Student: Which surface of the target, an HMA domain-containing protein from a Deltaproteobacteria bacterium, does this nanobody cover?

The target sequence is: MVALNGHKQASKAEIGFETFPCEPCATEAGKLLQSLQGMIQITFDPAVERLAVFFDPKGVKIPSILATLQSFGLKPKVVSIASPIDQAAQQ

The starting nanobody is: EVQLVESGGGLVQTGGSLRLSCTASGSGVFGYSSGWYRQVPGTQYELVAGIVRDGRLLYEDSVKGRFTISRDNAKNTLYLQMNSLKPEDTGMYYCAGIPNPGAQPSWGQGTQVTVSS

Predicted starting complex, target first:
């Protein structure tokens, strides 16, 4: 029904790296990213060397995500941003 | 509440220089890591330059050799010296700081840099 659809207003960002993090590094970075207010889901995909983040844009901003990744010595770059409507339908 | 205030932006000719400053209202804001980010017209946000906790400096490839990041912890201030500026450097520049692992990053309102050809 209508009320629960509001919880699906998530933005998605695809993030690339100059050097994709190793599995232990991705795990630690993922824990810090998950602690950011407004972070919903994080997926590291080594096959395409991308990090996908799903987040509430009212809670966390793209620069905060990049700053967190940079603190591990990574050089993140946003590849794309998808609207909440495109992502909410999948849940 | 910690505030970050960027300054030093403006209009400059190709080949010129600018020095950006980012002053935090509280101590320790840049204690874990810090950086400058930009949104260039027609592009997404990207890291320009950063300092990680171990002191290692990170630069986006397009600014290496032209930009220098530095930090003065006593003044709670992060700097970005921008030399040999190009029109593609035009954008809104933001600073960010993380005081410790797991802390929410702080970031400012941005300062506009415009490089005319």
């Amino acid at each position: 029904m209508v009320a629960l659809n509001g919880h699906k207003q998530a933005s998605k960002a695809e993030i690339g790296f100059e050097t994709f993090p190793c599995e232990p590094c991705a795990t630690e970075a993922g824990k810090l990213l998950q602690s950011l207010q407004g972070m919903i889901q994080i997926t590291f995909d080594p096959a395409v060397e991308r990090l996908a983040v799903f987040f509430d844009p009212k809670g966390v901003k793209i620069p905060s995500i990049l700053a967190t990744l940079q603190s591990f010595g990574l050089k993140p770059k946003v590849v794309s941003i998808a609207s909440p409507i495109d992502q909410a339908a999948q849940q | 509440e910690v505030q970050l205030v960027e300054s030093g932006g403006g209009l400059v000719q190709t080949g010129g220089s600018l020095r950006l400053s980012c002053t935090a209202s509280g101590s320790g804001v840049f204690g874990y890591s810090s950086g400058w980010y930009r949104q260039v017209p027609g592009t997404q946000y990207e890291l320009v330059a950063g300092i990680v906790r171990d002191g290692r400096l990170l630069y986006e490839d397009s600014v290496k050799g032209r930009f220098t990041i530095s930090r003065d912890n006593a003044k709670n201030t992060l700097y970005l010296q921008m030399n040999s500026l190009k029109p593609e450097d035009t954008g809104m520049y933001y600073c960010a700081g993380i005081p410790n692992p797991g802390a929410q990053p702080s970031w400012g309102q941005g300062t506009q840099v415009t490089v005319s050809s």

Tutor: The site in question centers on the target's helix from I62 to S71, the loop from G73 to K75, and the strand beginning at P76. Structures and outcomes alike are computed: each verdict comes from a prediction, with no assay behind it. Numbering runs sequentially along each chain, rather than by an antibody scheme. Mutations are always in the binder, and each step is compared with the running best, initially the starting design.

Student: The first step is G50R+I98V, in CDR2 and CDR3. What do the old residues touch?

Tutor: The starting design has no reliable placement on the target, so its contacts are unknown. The pair is expected to reduce affinity. The variant's placement is also uncertain, leaving no structural explanation.

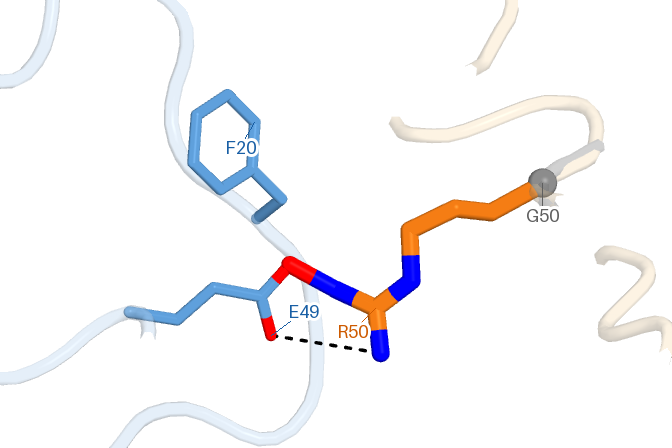
G50R near target F20 and E49, with the old binder laid onto the new pose; the old side chain is gray, the new one orange and the target's residues blue. In every panel, a dashed line is a polar contact in that particular model; the discussion ignores those that don't recur across predictions.

Student: What about Y32N+L58D, in CDR1 and CDR2?

Tutor: Neither old residue has known contacts. Predicted affinity stays about the same, and swapping these greasy side chains for polar ones leaves the pose unresolved.

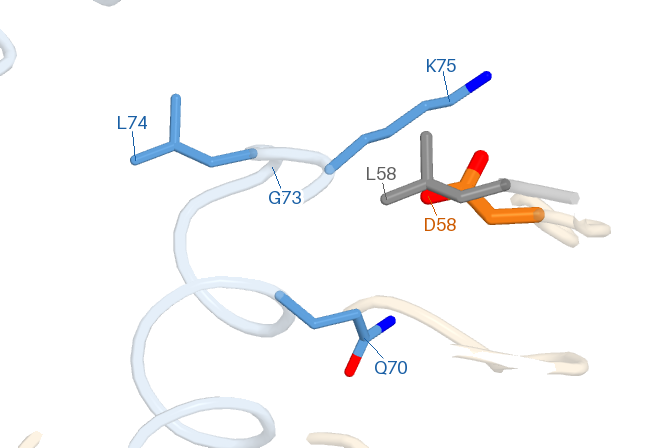
L58D with target Q70, G73, L74 and K75.

Student: And S33A+N100S, trimming CDR1 and CDR3?

Tutor: Both start without defined partners. Little change in affinity is expected, and no dependable pose emerges.

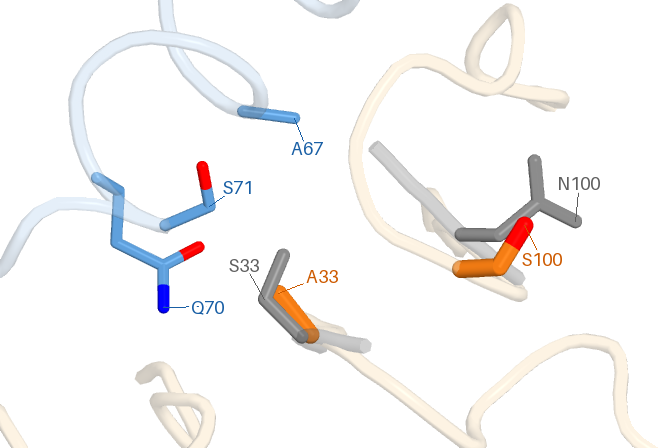
S33A+N100S with target A67, Q70 and S71.

Student: How does Y32G+P105R fare?

Tutor: It replaces a CDR1 aromatic ring and a CDR3 proline, whose contacts are unknown. Affinity is expected to fall. Both loops might become more flexible, but there is no trustworthy pose to support that explanation.

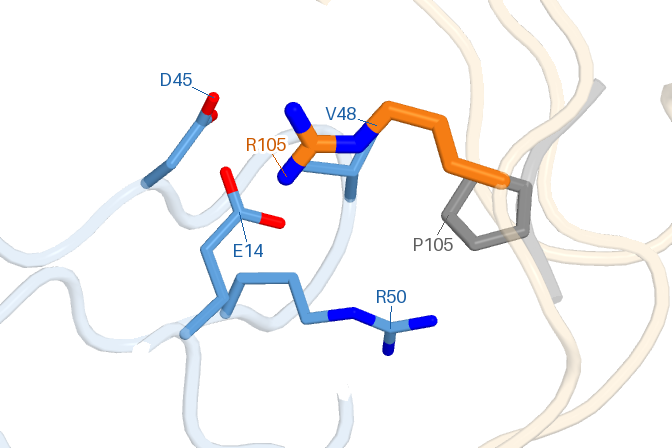
P105R near target E14, D45, V48 and R50, with the old binder laid onto the new pose.

Student: What happens with L58G+G102P?

Tutor: Again the old residues have no established contacts. Adding a glycine to CDR2 and a proline to CDR3 is expected to reduce affinity, for reasons the uncertain structure cannot reveal.

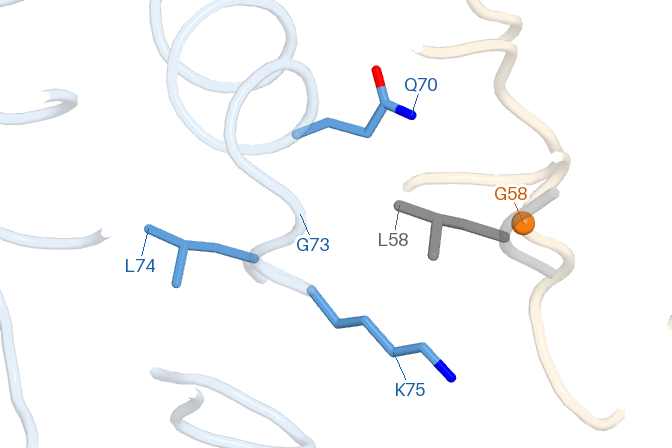
L58G with target Q70, G73, L74 and K75.

Student: Next is V52L+L57I, both in CDR2.

Tutor: These are conservative swaps at residues without known partners. Expected affinity is essentially unchanged. Binder L52 now rests against target Q70 and S71, while binder I57 makes no consistent contact. The starting design remains the running best.

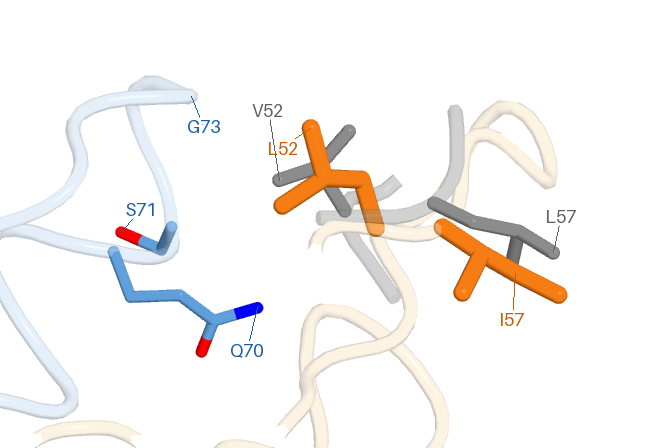
V52L+L57I with target Q70, S71 and G73.

Student: And A96R+P105L, in CDR3?

Tutor: Neither original residue can be placed against the target. The prediction is for reduced affinity, and with the pose still undefined, the cause is unclear.

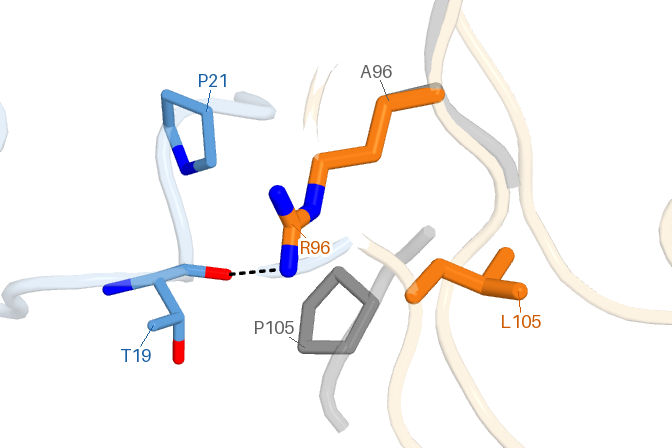
A96R+P105L near target T19 and P21, with the old binder laid onto the new pose.

Student: What does L58N+P105A do?

Tutor: The CDR2 leucine and CDR3 proline have no assigned contacts. Replacing them is expected to enhance affinity greatly, and this becomes the running best.

Binder N58 lies against target G73 and K75 and hydrogen-bonds to the backbone of target L74. Binder A105 sits against target S64 and hydrogen-bonds to it through its own backbone. An amide plausibly suits the loop's exposed backbone, and alanine supplies a backbone NH that proline lacks. Neither mutation can take sole credit. Aspartate, glycine, arginine and leucine brought no gain at these positions earlier, though they came with other partners.

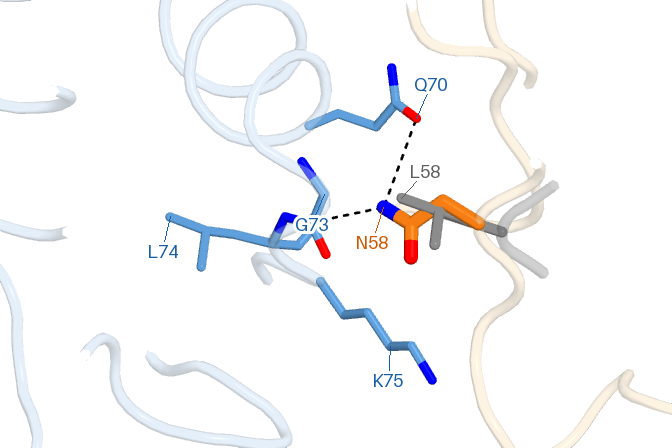
L58N with target Q70, G73, L74 and K75.

Student: From there, what about V52K+Q104N?

Tutor: Binder V52 leans on target Q70 and S71. Binder Q104 touches target V60 and hydrogen-bonds to target S64 and the backbones of target Q37 and G59. A large enhancement in affinity is expected, so both mutations join the running best.

Binder K52 now contacts target G73, while binder N104 only grazes target G59 and S64. Binder S33 gains hydrogen bonds to target Q70 and the backbone of target A67, and the binder's S34 backbone also bonds to target Q70. Some packing by binder Y37 and A105 is lost. The pair may let CDR1 settle against the helix, outweighing the bonds given up.

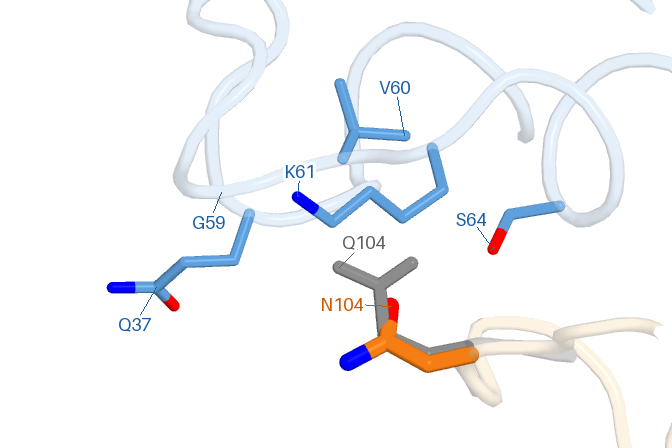
Q104N with target Q37, G59, V60, K61 and S64.

Student: How about K52M+N58I?

Tutor: Binder K52 touches target G73. Binder N58 lies along target G73 and K75, bonding to target Q70 and the L74 backbone. This step is expected to reduce affinity.

Binder M52 still reaches target G73, and binder I58 contacts target Q70 and G73, but isoleucine's side chain cannot hydrogen-bond. Binder S33 and S34 also lose their bonds to target Q70. Packing alone seems a poor substitute for that polar network.

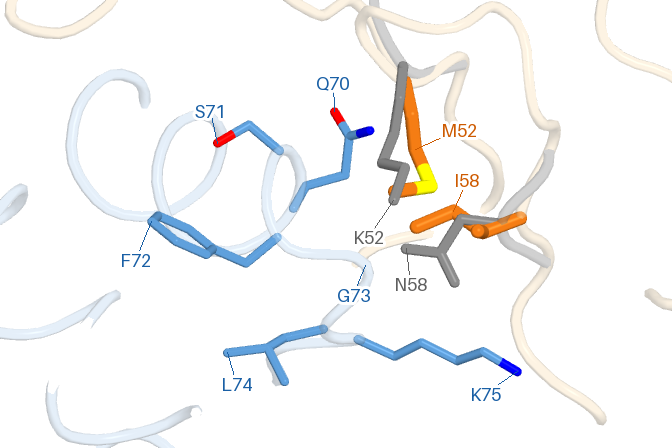
K52M+N58I with target Q70, S71, G73, L74 and K75.

Student: What comes of S33T+A105P?

Tutor: Binder S33 bonds to target Q70 and the A67 backbone and touches target S71. Binder A105 rests on target P63, with a backbone bond to target S64. Expected affinity drops sharply, and the pose becomes unreliable. Threonine may crowd the helix, or proline's missing NH may matter; this step cannot separate them.

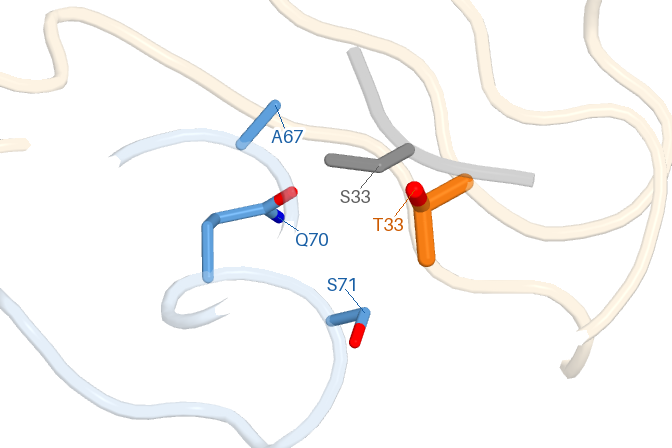
S33T with target A67, Q70 and S71.

Student: And I51F+A103M?

Tutor: Binder I51 just brushes target Q70, as binder A103 does target L36 and S64. Enlarging them is expected to lower affinity.

Binder F51 makes a backbone bond to target Q70, while binder M103 only skims target L36. Despite new packing elsewhere, binder S34 loses its bond to target Q70, binder Y37 its bond to the target's L66 backbone, and binder L47 its packing on target P76. The extra bulk may shift the whole interface.

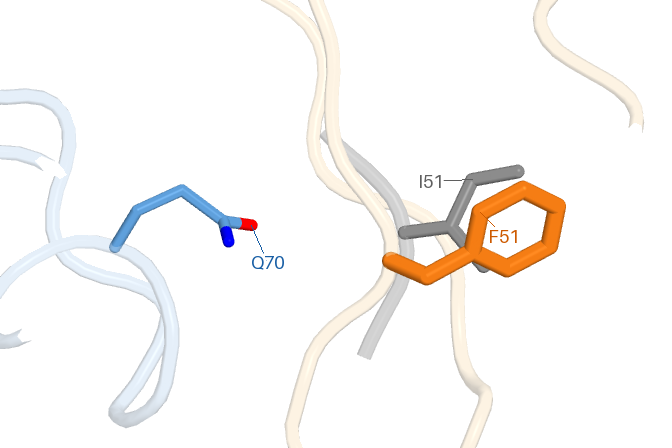
I51F with target Q70.

Student: What if K52V+A105P restores two starting residues?

Tutor: Binder K52 contacts target G73, and binder A105 contacts target P63 and bonds to target S64. The expected result is a large reduction in affinity.

Binder V52 touches target Q70, S71 and G73, and binder P105 touches target S64 and A67. However, the backbone bond to target S64 disappears, as do those made by binder S33 and S34. Broader packing apparently fails to compensate.

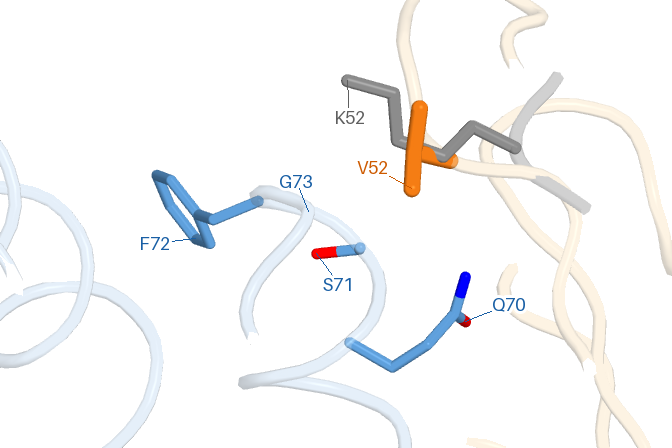
K52V with target Q70, S71, F72 and G73.

Student: How does I51L+K52R compare?

Tutor: Binder I51 has only glancing contact with target Q70, and binder K52 sits against target G73. The pair is expected to reduce affinity substantially.

Binder L51 remains marginal, and binder R52 spreads over target S71 and G73. Binder S34 and N58 lose their bonds to target Q70, and binder Y37 its bond to target L66. Keeping the positive charge is not enough here, so shape may matter at either position.

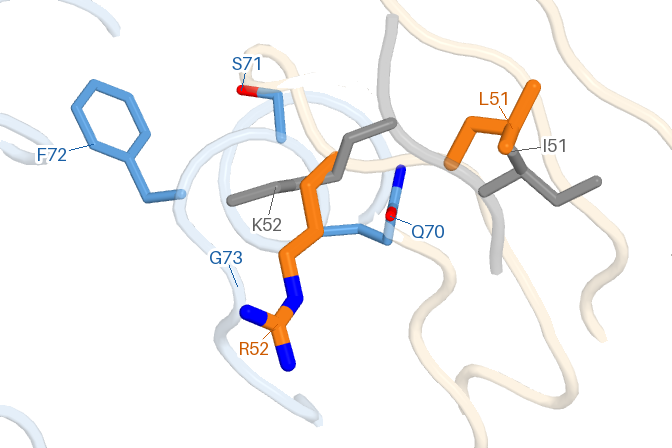
I51L+K52R with target Q70, S71, F72 and G73.

Student: What about G50M+A105S?

Tutor: Binder G50 is just within reach of target Q70, while binder A105 meets target P63 and S64. Affinity is expected to be much lower, and no reliable pose remains. Serine keeps the backbone NH, so the proline argument cannot apply. Methionine might crowd target Q70, or a hydroxyl might sit poorly against target P63.

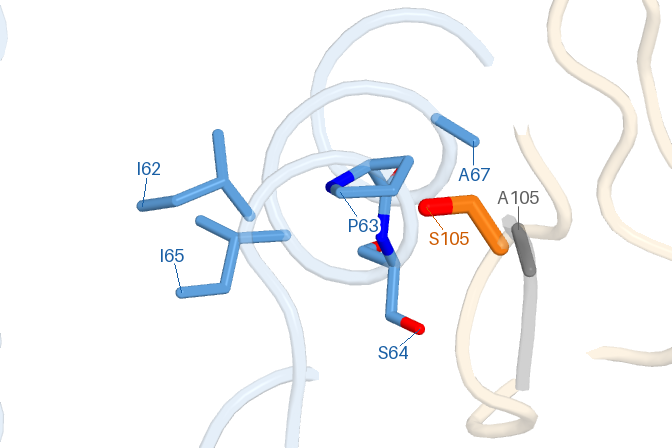
A105S near target I62, P63, S64 and A67, with the variant laid onto the earlier design's pose.

Student: And K52H+P101V?

Tutor: Binder K52 lies on target G73, and binder P101 on target L32. A steep reduction in affinity is expected. The pose becomes uncertain, so contacts offer no explanation, although losing proline could loosen CDR3.

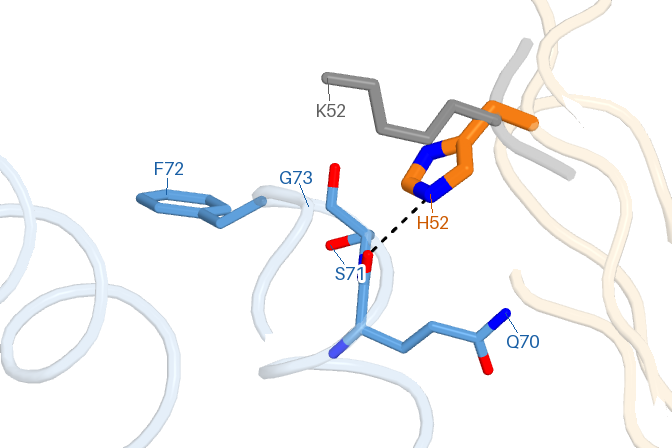
K52H with target Q70, S71, F72 and G73.

Student: What does Y32L+S34A do in CDR1?

Tutor: Binder Y32 rests against target S71, and the binder's S34 backbone bonds to target Q70. These mutations are expected to reduce affinity greatly.

Binder L32 and A34 hardly reach those partners. Binder Y37 and N58 each lose a hydrogen bond, and binder P101 leaves target L32, despite added packing elsewhere. Alanine has the same backbone as serine, so the missing bond suggests that the loop shifts.

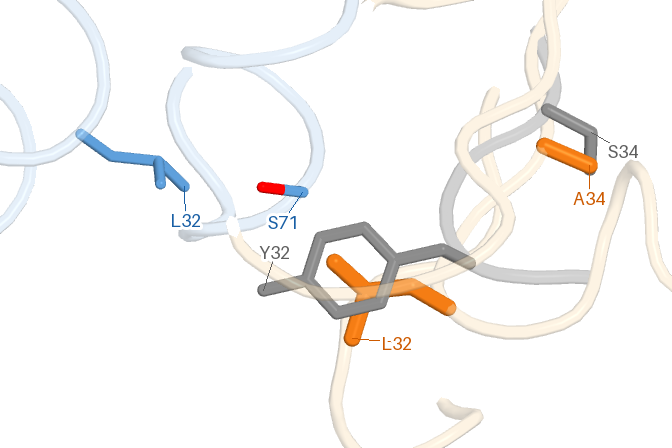
Y32L+S34A with target L32 and S71.

Student: Which design is best overall?

Tutor: The one carrying V52K+L58N+Q104N+P105A. It has a confidently modelled interface, and its expected affinity is far above that of the start.

Its sequence is: EVQLVESGGGLVQTGGSLRLSCTASGSGVFGYSSGWYRQVPGTQYELVAGIKRDGRLNYEDSVKGRFTISRDNAKNTLYLQMNSLKPEDTGMYYCAGIPNPGANASWGQGTQVTVSS

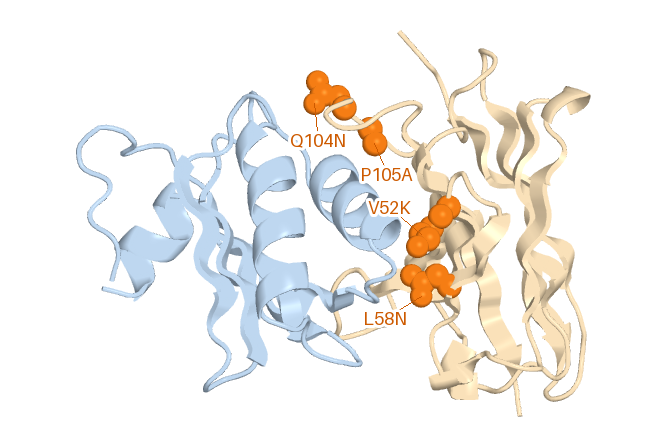
The whole final complex, with the target pale blue, the binder pale orange, and side chains that differ from the start as orange spheres.

Student: So what does this target want from a binder?

Tutor: The predictions favor a polar network around target Q70, made by binder S33, the S34 backbone and N58, whose amide also reaches the target's L74 backbone. They favor lysine at binder position 52, beside target G73, and a small alanine at 105, against target P63 and S64, with asparagine at 104. Binder Y32, I98 and P101 supply ring or aliphatic packing on target S71, A67 and L32, respectively.

The framework contributes too, although no step tests it. Binder Y37 and W107 lay aromatic rings against target L66. Binder Y45 and L47 pair their backbones with target V78 and P76, and the acidic binder residues E60 and D61 form salt bridges with target K77 and K75.

The predictions argue against proline at binder position 105, extra bulk at 50 and 51, and trading hydrogen bonds to target Q70 for more packing. Since every step pairs two mutations, these preferences remain inferences about any single position.